Student: A proline at the start of a helix sits in the middle of this site on a bacterial long-chain-fatty-acid--CoA ligase. What does a nanobody need in order to fit around it?

The target sequence is MENDLKQTRWVSQAVMYGDRRPYPVMLITLDEEEIVPWAQAQGIEDTSIAALSRHPQVLELIQGELDRANARYAQVEQVKRFFILDHDLSQETGELTPTLKVKRNVVNEKYAESFSALYG

The starting nanobody is QVQLVESGGGLVQAGGSLRLSCAASGRDSSPDTYGWFRQAPGKEREFVAVVYDDGSSADYAHSVKGRFTISRDNAKNTVYLQMNSLKPEDTAVYYCAVTFGSITGFRYLYWGQGTQVTVSS

Backbone model:
Amino acid sequence: MENDLKQTRWVSQAVMYGDRRPYPVMLITLDEEEIVPWAQAQGIEDTSIAALSRHPQVLELIQGELDRANARYAQVEQVKRFFILDHDLSQETGELTPTLKVKRNVVNEKYAESFSALYG
Amino acid sequence: QVQLVESGGGLVQAGGSLRLSCAASGRDSSPDTYGWFRQAPGKEREFVAVVYDDGSSADYAHSVKGRFTISRDNAKNTVYLQMNSLKPEDTAVYYCAVTFGSITGFRYLYWGQGTQVTVSS
């Protein structure tokens, strides 16, 4: 699931969460190099990642990609909810390794409240 | 259930004005972001305007900037679109979009049923 989402044009990082939870959820970050030109083509002028992460058209775009990815999986494996972070993950903040891999323990702890809110 | 009630559409001559409204109900929390979109026959739905929950941040499509103004009334959970200097190419069904949620949490996106705007030449 994560790799399917991460391979989409619009997604920089996709971090699945849901161990011992009713359903899987996902943290998503936007790929600035792909999403900004797309947003400009839609006529969106404020293309900051912070604005795009809350833009209805971007939410619909990401939901559509999730729906497409989910169609390939059994219902129990499908991601039910997601949130789009208002910035990307980075090595500088300790969220990525030097080889740019996601540090799941760091991300799970740092965004624990956001992940919990997806089950509410 | 969330309900969105759009109003204010109609027939207007080019150069005229209309004001659209969209009232949201069915959740205890206030909407996060409001948007207006439109779809002309045979075209894809396109972005018109958006206003964020801080109330001062608004964004507009290039084709409507300077002519349309989006605003929100948080006490009434209502978004408005003031459309001035209307042109025949503004003819479309106009949809409001409303999100609920937080900046870093899940956002629920809902669409209105649409209201027709027809601008005659």

Tutor: That proline is target P56, with R54, H55, L59 and E60 close by. Both chains are numbered sequentially, without an antibody scheme. Every structure and outcome here comes from prediction, not from experiment. Each step substitutes binder residues in the working design, the best one so far.

Student: Take D32→W, Y52→T and T99→Y. D32 grazes target R54, Y52 lies against A51 and R54, and T99 meets L59.

Tutor: Computed binding drops sharply, and no reliable pose emerges. Two new aromatic rings may crowd the site just as Y52's ring is lost.

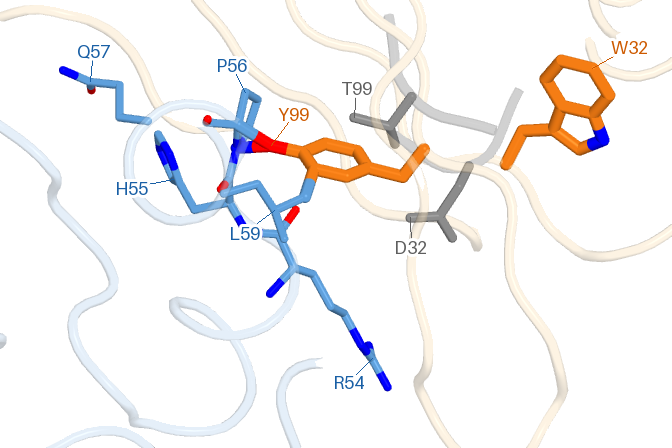
T99→Y and D32→W near target R54, P56 and L59, with old side chains gray, new ones orange and target residues blue. Here and below, any dashes link polar atoms that lie close in one sampled model; some don't hold up in repeat predictions, and the text doesn't count them.

Student: What about F106→G and R107→Y in CDR3? F106 contacts target R81, F82 and L118, and R107 contacts R54 and L59.

Tutor: The ranking hardly moves, so neither is kept. The pose shifts, G106 makes only faint contact, and Y107 rests on target S53 and R54, forming a backbone hydrogen bond with I84. Relieving repulsion between the arginines may offset the lost phenyl ring.

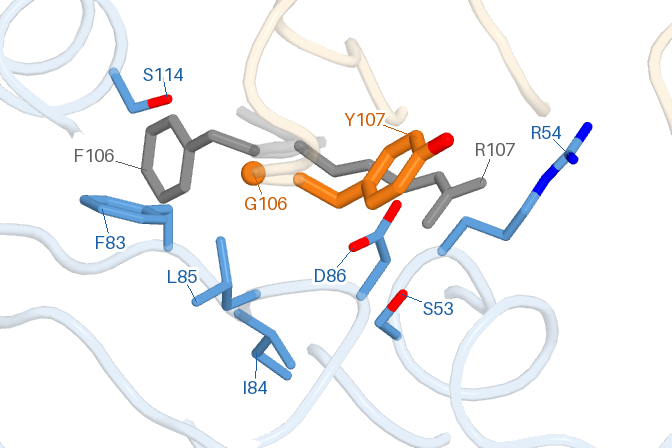
R107→Y and F106→G near target R54, F83 and I84.

Student: And T33→A with L109→F? Both old residues touch target P56, and L109 also reaches E60.

Tutor: The pair is predicted to weaken binding greatly, leaving the pose uncertain. The fit around the proline may be sensitive to side-chain shape.

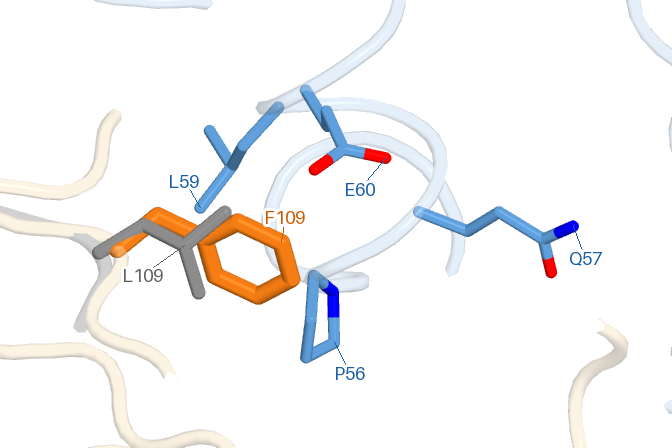
L109→F, overlaid on the earlier pose, beside target P56 and E60.

Student: Suppose those two become charged, T33→D and L109→R, along with D53→T. D53 forms a salt bridge with target R54.

Tutor: That ranks far lower and docks differently. D33 and T53 have no stable contact, while R109 bonds to the target's G120 backbone and sits against the like-charged R81. Charges probably make poor partners for the proline's nonpolar ring.

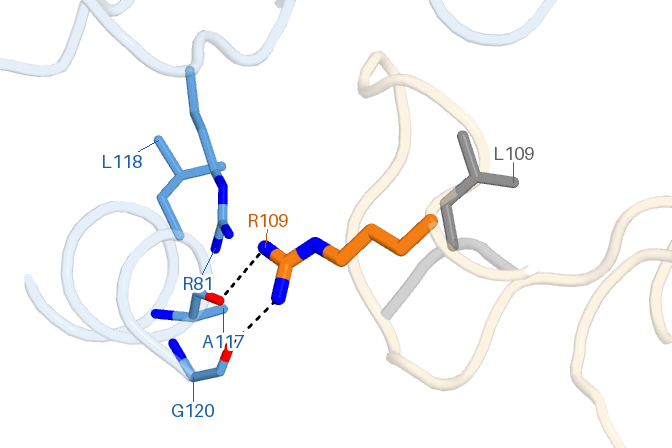
L109→R near target R81 and G120.

Student: Then Y52→N, G105→N and F106→I? Y52 is on target A51 and R54, G105 brushes F83 and L118, and F106 is on R81, F82 and L118.

Tutor: Computed binding falls steeply, with no dependable pose. Removing two aromatic contacts at once could explain it.

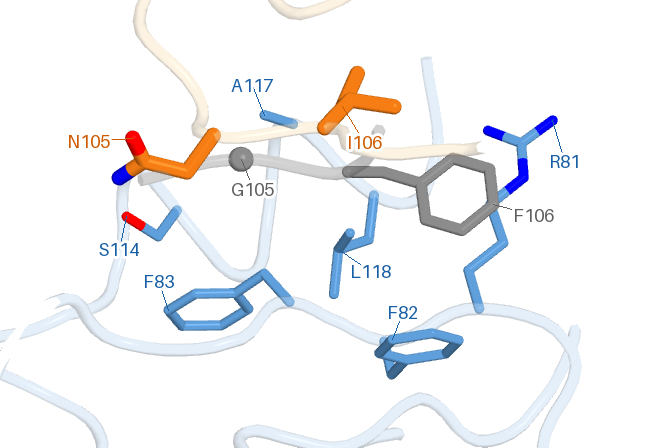
F106→I and G105→N, overlaid on the earlier pose, near target F82, F83 and L118.

Student: How do D32→Y, I103→W and R107→V fare? D32 skims target R54, I103 has no regular partner, and R107 lies along R54 and L59.

Tutor: They rank much lower. Y32 reaches target R54, but W103 finds nothing and V107 only grazes Q63 and F82. Binder A97 also loses P56, so the central packing seems to loosen.

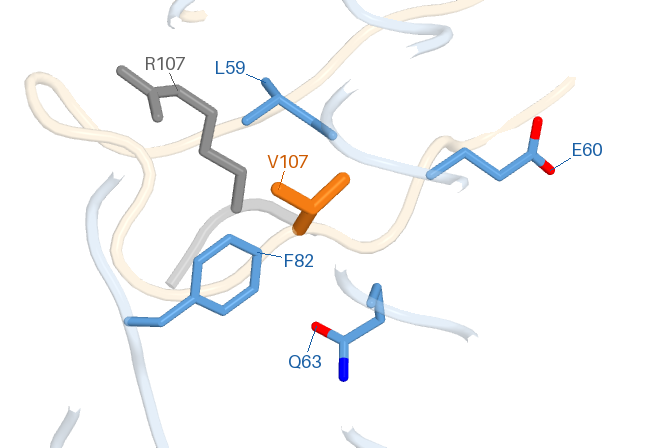
R107→V near target L59, Q63 and F82.

Student: Consider T104→G, R107→Y and Y108→E. T104's backbone hydrogen-bonds to target S114, R107 is against R54 and L59, and Y108 hydrogen-bonds to R81.

Tutor: Computed binding goes up, and all three enter the working design. Y107 keeps both contacts, G104 and E108 touch the target only lightly, and binder T99 gains P56. Packing against target R54 without a competing positive charge may help, though no substitution is isolated.

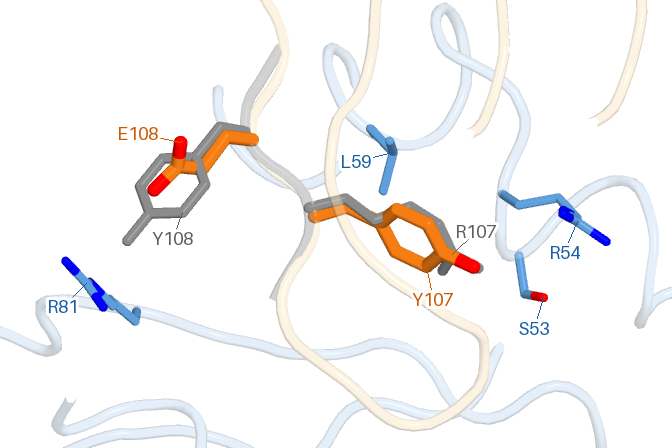
R107→Y and Y108→E near target R54, L59 and R81.

Student: From there, T33→E and L109→Y? T33 still meets target P56, and L109 meets P56 and E60.

Tutor: The variant ranks far lower and has no trustworthy pose. Extra bulk, and an acid brought near target E60, might both interfere.

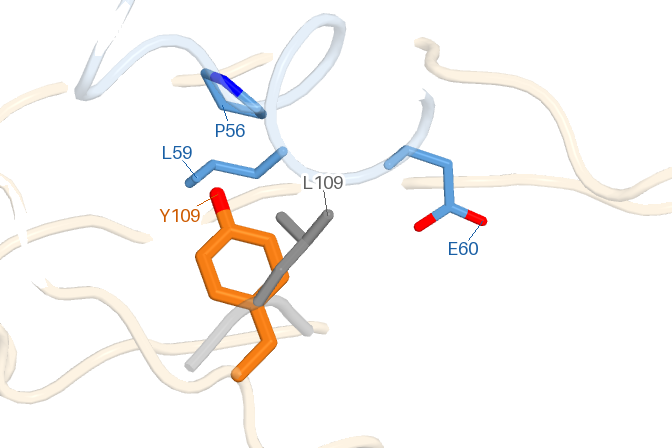
L109→Y beside target P56, L59 and E60.

Student: What of Y52→F, D59→Q and L109→R? Y52 contacts target A51 and R54, D59 bonds to the backbone of E45 and D46, and L109 covers P56 and E60.

Tutor: A large drop in binding is predicted, and the pose is unresolved. R109 has now appeared in two poor variants, making it a suspect.

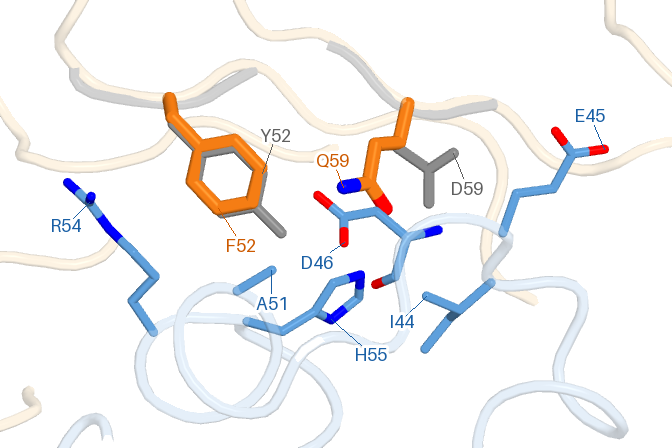
D59→Q and Y52→F, overlaid on the earlier pose, near target E45, D46 and R54.

Student: Try V50→W, A97→I and E108→W. V50 grazes target H55 and P56, A97 rests on P56, and E108 brushes R81.

Tutor: This ranks lower. W50 spans target R54 to P56 and hydrogen-bonds to H55, I97 holds P56, and W108 lies on R81 and F82. However, the pose shifts and binder T33 loses P56, so the added bulk may displace existing packing.

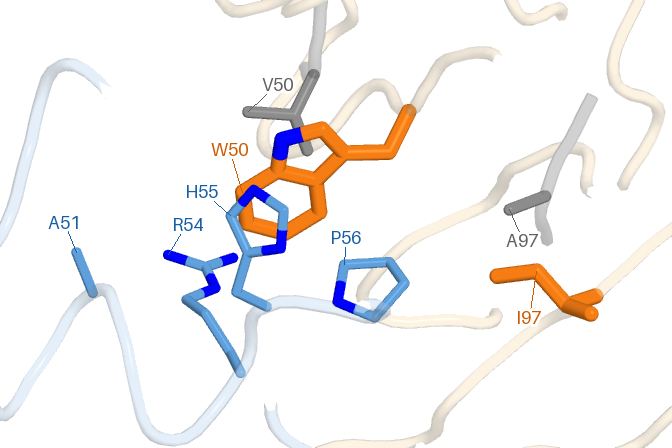
V50→W and A97→I around target H55 and P56.

Student: And T33→Y with G105→M? T33 is on target P56, while G105 just reaches F83.

Tutor: Computed binding goes down heavily. Y33 covers target R54, H55 and P56, and M105 skims I84 and D86. The pose shifts, breaking a salt bridge that the working design has between binder D32 and target R54, which may outweigh the extra contact.

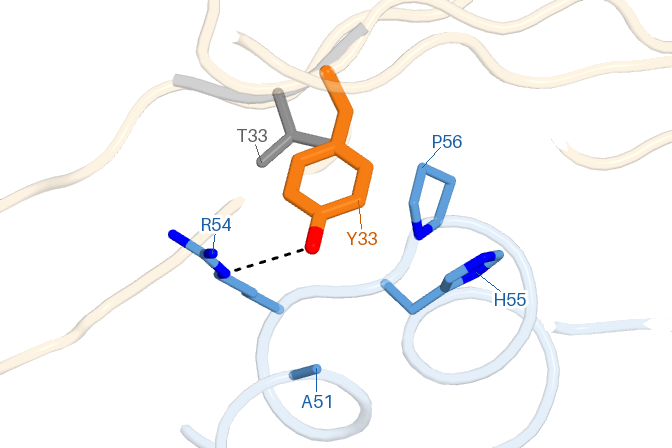
T33→Y against target R54, H55 and P56.

Student: What happens with D32→Y and Y52→F? D32 makes that salt bridge, and Y52 sits on target A51 and R54.

Tutor: They are predicted to weaken binding. F52 keeps the same partners, whereas Y32 packs on target R54 with no charge to pair with it. The lost bridge is the likelier cause.

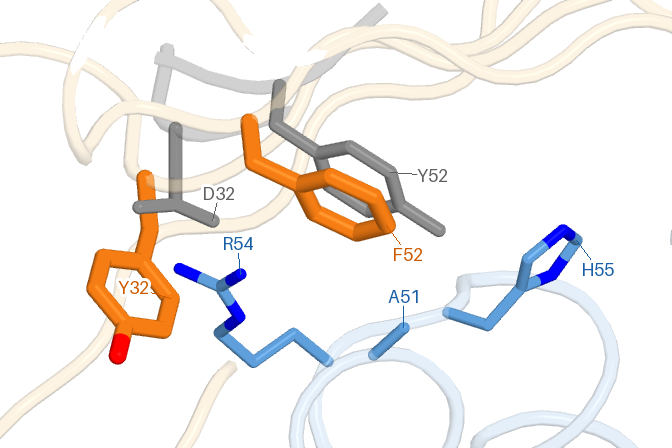
Y52→F and D32→Y near target A51 and R54.

Student: How about S30→R and Y107→D? S30 has no lasting contact, and Y107 lies on target R54 and L59.

Tutor: These are predicted to strengthen binding, and both are carried forward. R30 stays free, while D107 contacts target F82 and forms a salt bridge with R81. That charge pair plausibly helps, as may binder T33's new hydrogen bond to the R54 backbone.

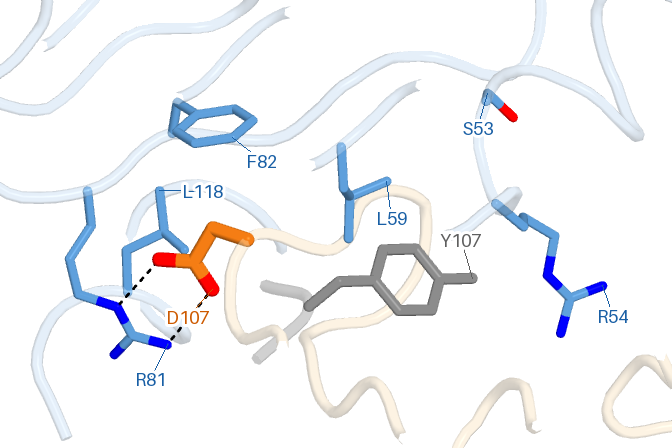
Y107→D near target R54, R81 and F82.

Student: Now Y52→A, G104→L and F106→Y. Y52 packs on target A51 and R54 and bonds to A51's backbone. G104 lightly touches I84 to D86, and F106 grazes L59, F82 and F83.

Tutor: The result ranks far lower. A52 retains only target R54, and L104 and Y106 add little. Binder E108 also loses a salt bridge it has with target R81. Removing Y52's ring probably contributes.

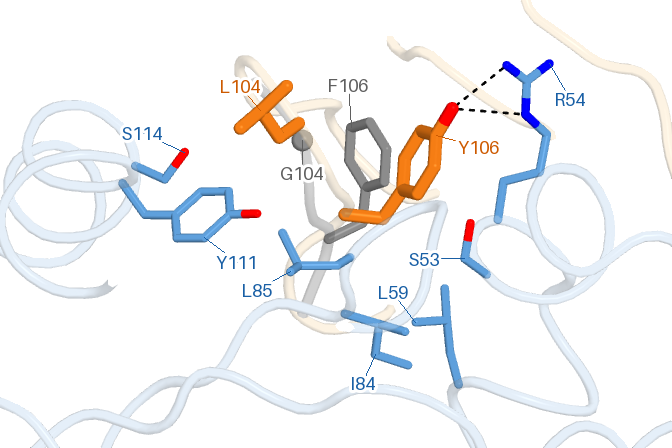
F106→Y and G104→L near target L59, I84 and L85.

Student: Then D32→Y, F100→V and S102→F? D32 pairs with target R54, F100 has no steady partner, and S102 brushes F83 and S114.

Tutor: Computed binding declines sharply. F102 settles onto target F83, S114, A117 and L118, but Y32 and V100 make no stable contact. Losing D32's bridge again looks costly, even though binder D53 gains one to R54.

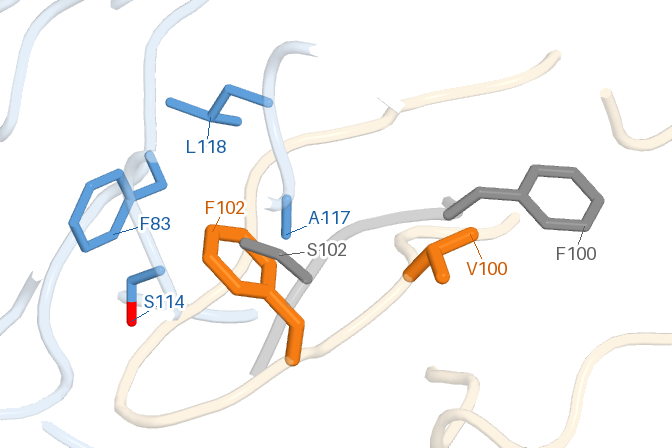
S102→F and F100→V near target F83, A117 and L118.

Student: What about Y34→F, D53→E and D107→Y? Y34 has no consistent contact, D53 grazes target R54, and D107 bridges to R81 and touches F82.

Tutor: That ranks higher and becomes the working design. F34 stays free, E53 still grazes target R54, and Y107 returns to R54. The pose shifts, bringing binder V50 onto P56 and letting Y52 hydrogen-bond to H55. Since this reverses a substitution from an earlier gain, the best residue at 107 probably depends on its surroundings.

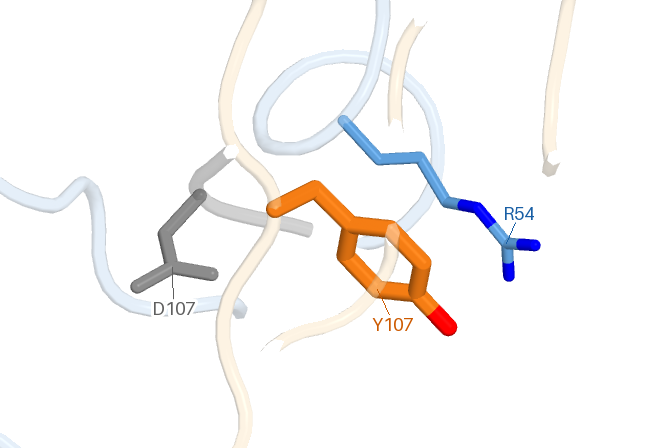
D107→Y beside target R54.

Student: And Y52→D, D59→S and L109→I? Y52 packs and bonds with target H55, D59 skims G43 to E45, and L109 covers P56, L59 and E60.

Tutor: Computed binding goes down. D52 loses its hold on the target, S59 just reaches Q57, and I109 keeps P56 and L59 but not E60. The missing H55 contact is a likely cost.

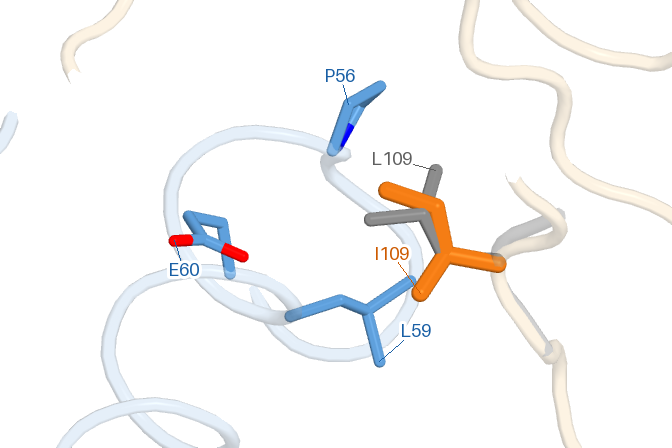
L109→I beside target P56, L59 and E60.

Student: Which design comes out best overall?

Tutor: The one carrying S30→R, Y34→F, D53→E, T104→G, R107→Y and Y108→E. It ranks far above the start, with a confidently predicted interface.

Its sequence is QVQLVESGGGLVQAGGSLRLSCAASGRDSRPDTFGWFRQAPGKEREFVAVVYEDGSSADYAHSVKGRFTISRDNAKNTVYLQMNSLKPEDTAVYYCAVTFGSIGGFYELYWGQGTQVTVSS

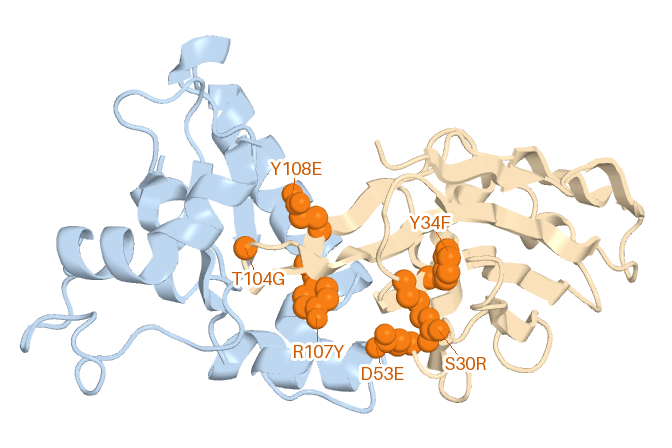
The final complex, with the target pale blue, the binder pale orange and side chains that differ from the start as orange spheres.

Student: So what does this target want from a binder?

Tutor: The predictions favor a snug, uncharged surround for target P56, made by binder T33, F37, V50, T99 and L109. Every variant altering T33 or L109 ranks lower, though always with other substitutions present.

Around that core, they favor opposite charges: binder D32 with target R54, E108 with R81, and framework R45 with E60. Tyrosines suit the neighboring surface, Y52 on target H55 and Y107 on R54. Binder F106 covers the largely nonpolar patch of F83, A117 and L118, while G104's backbone bonds to S114.

They disfavor charged or bulkier residues against the proline, aromatics in place of D32, and loss of Y52's ring. A large side chain that gains contacts appears to be a poor trade when it disturbs the proline packing or the salt bridge to target R54.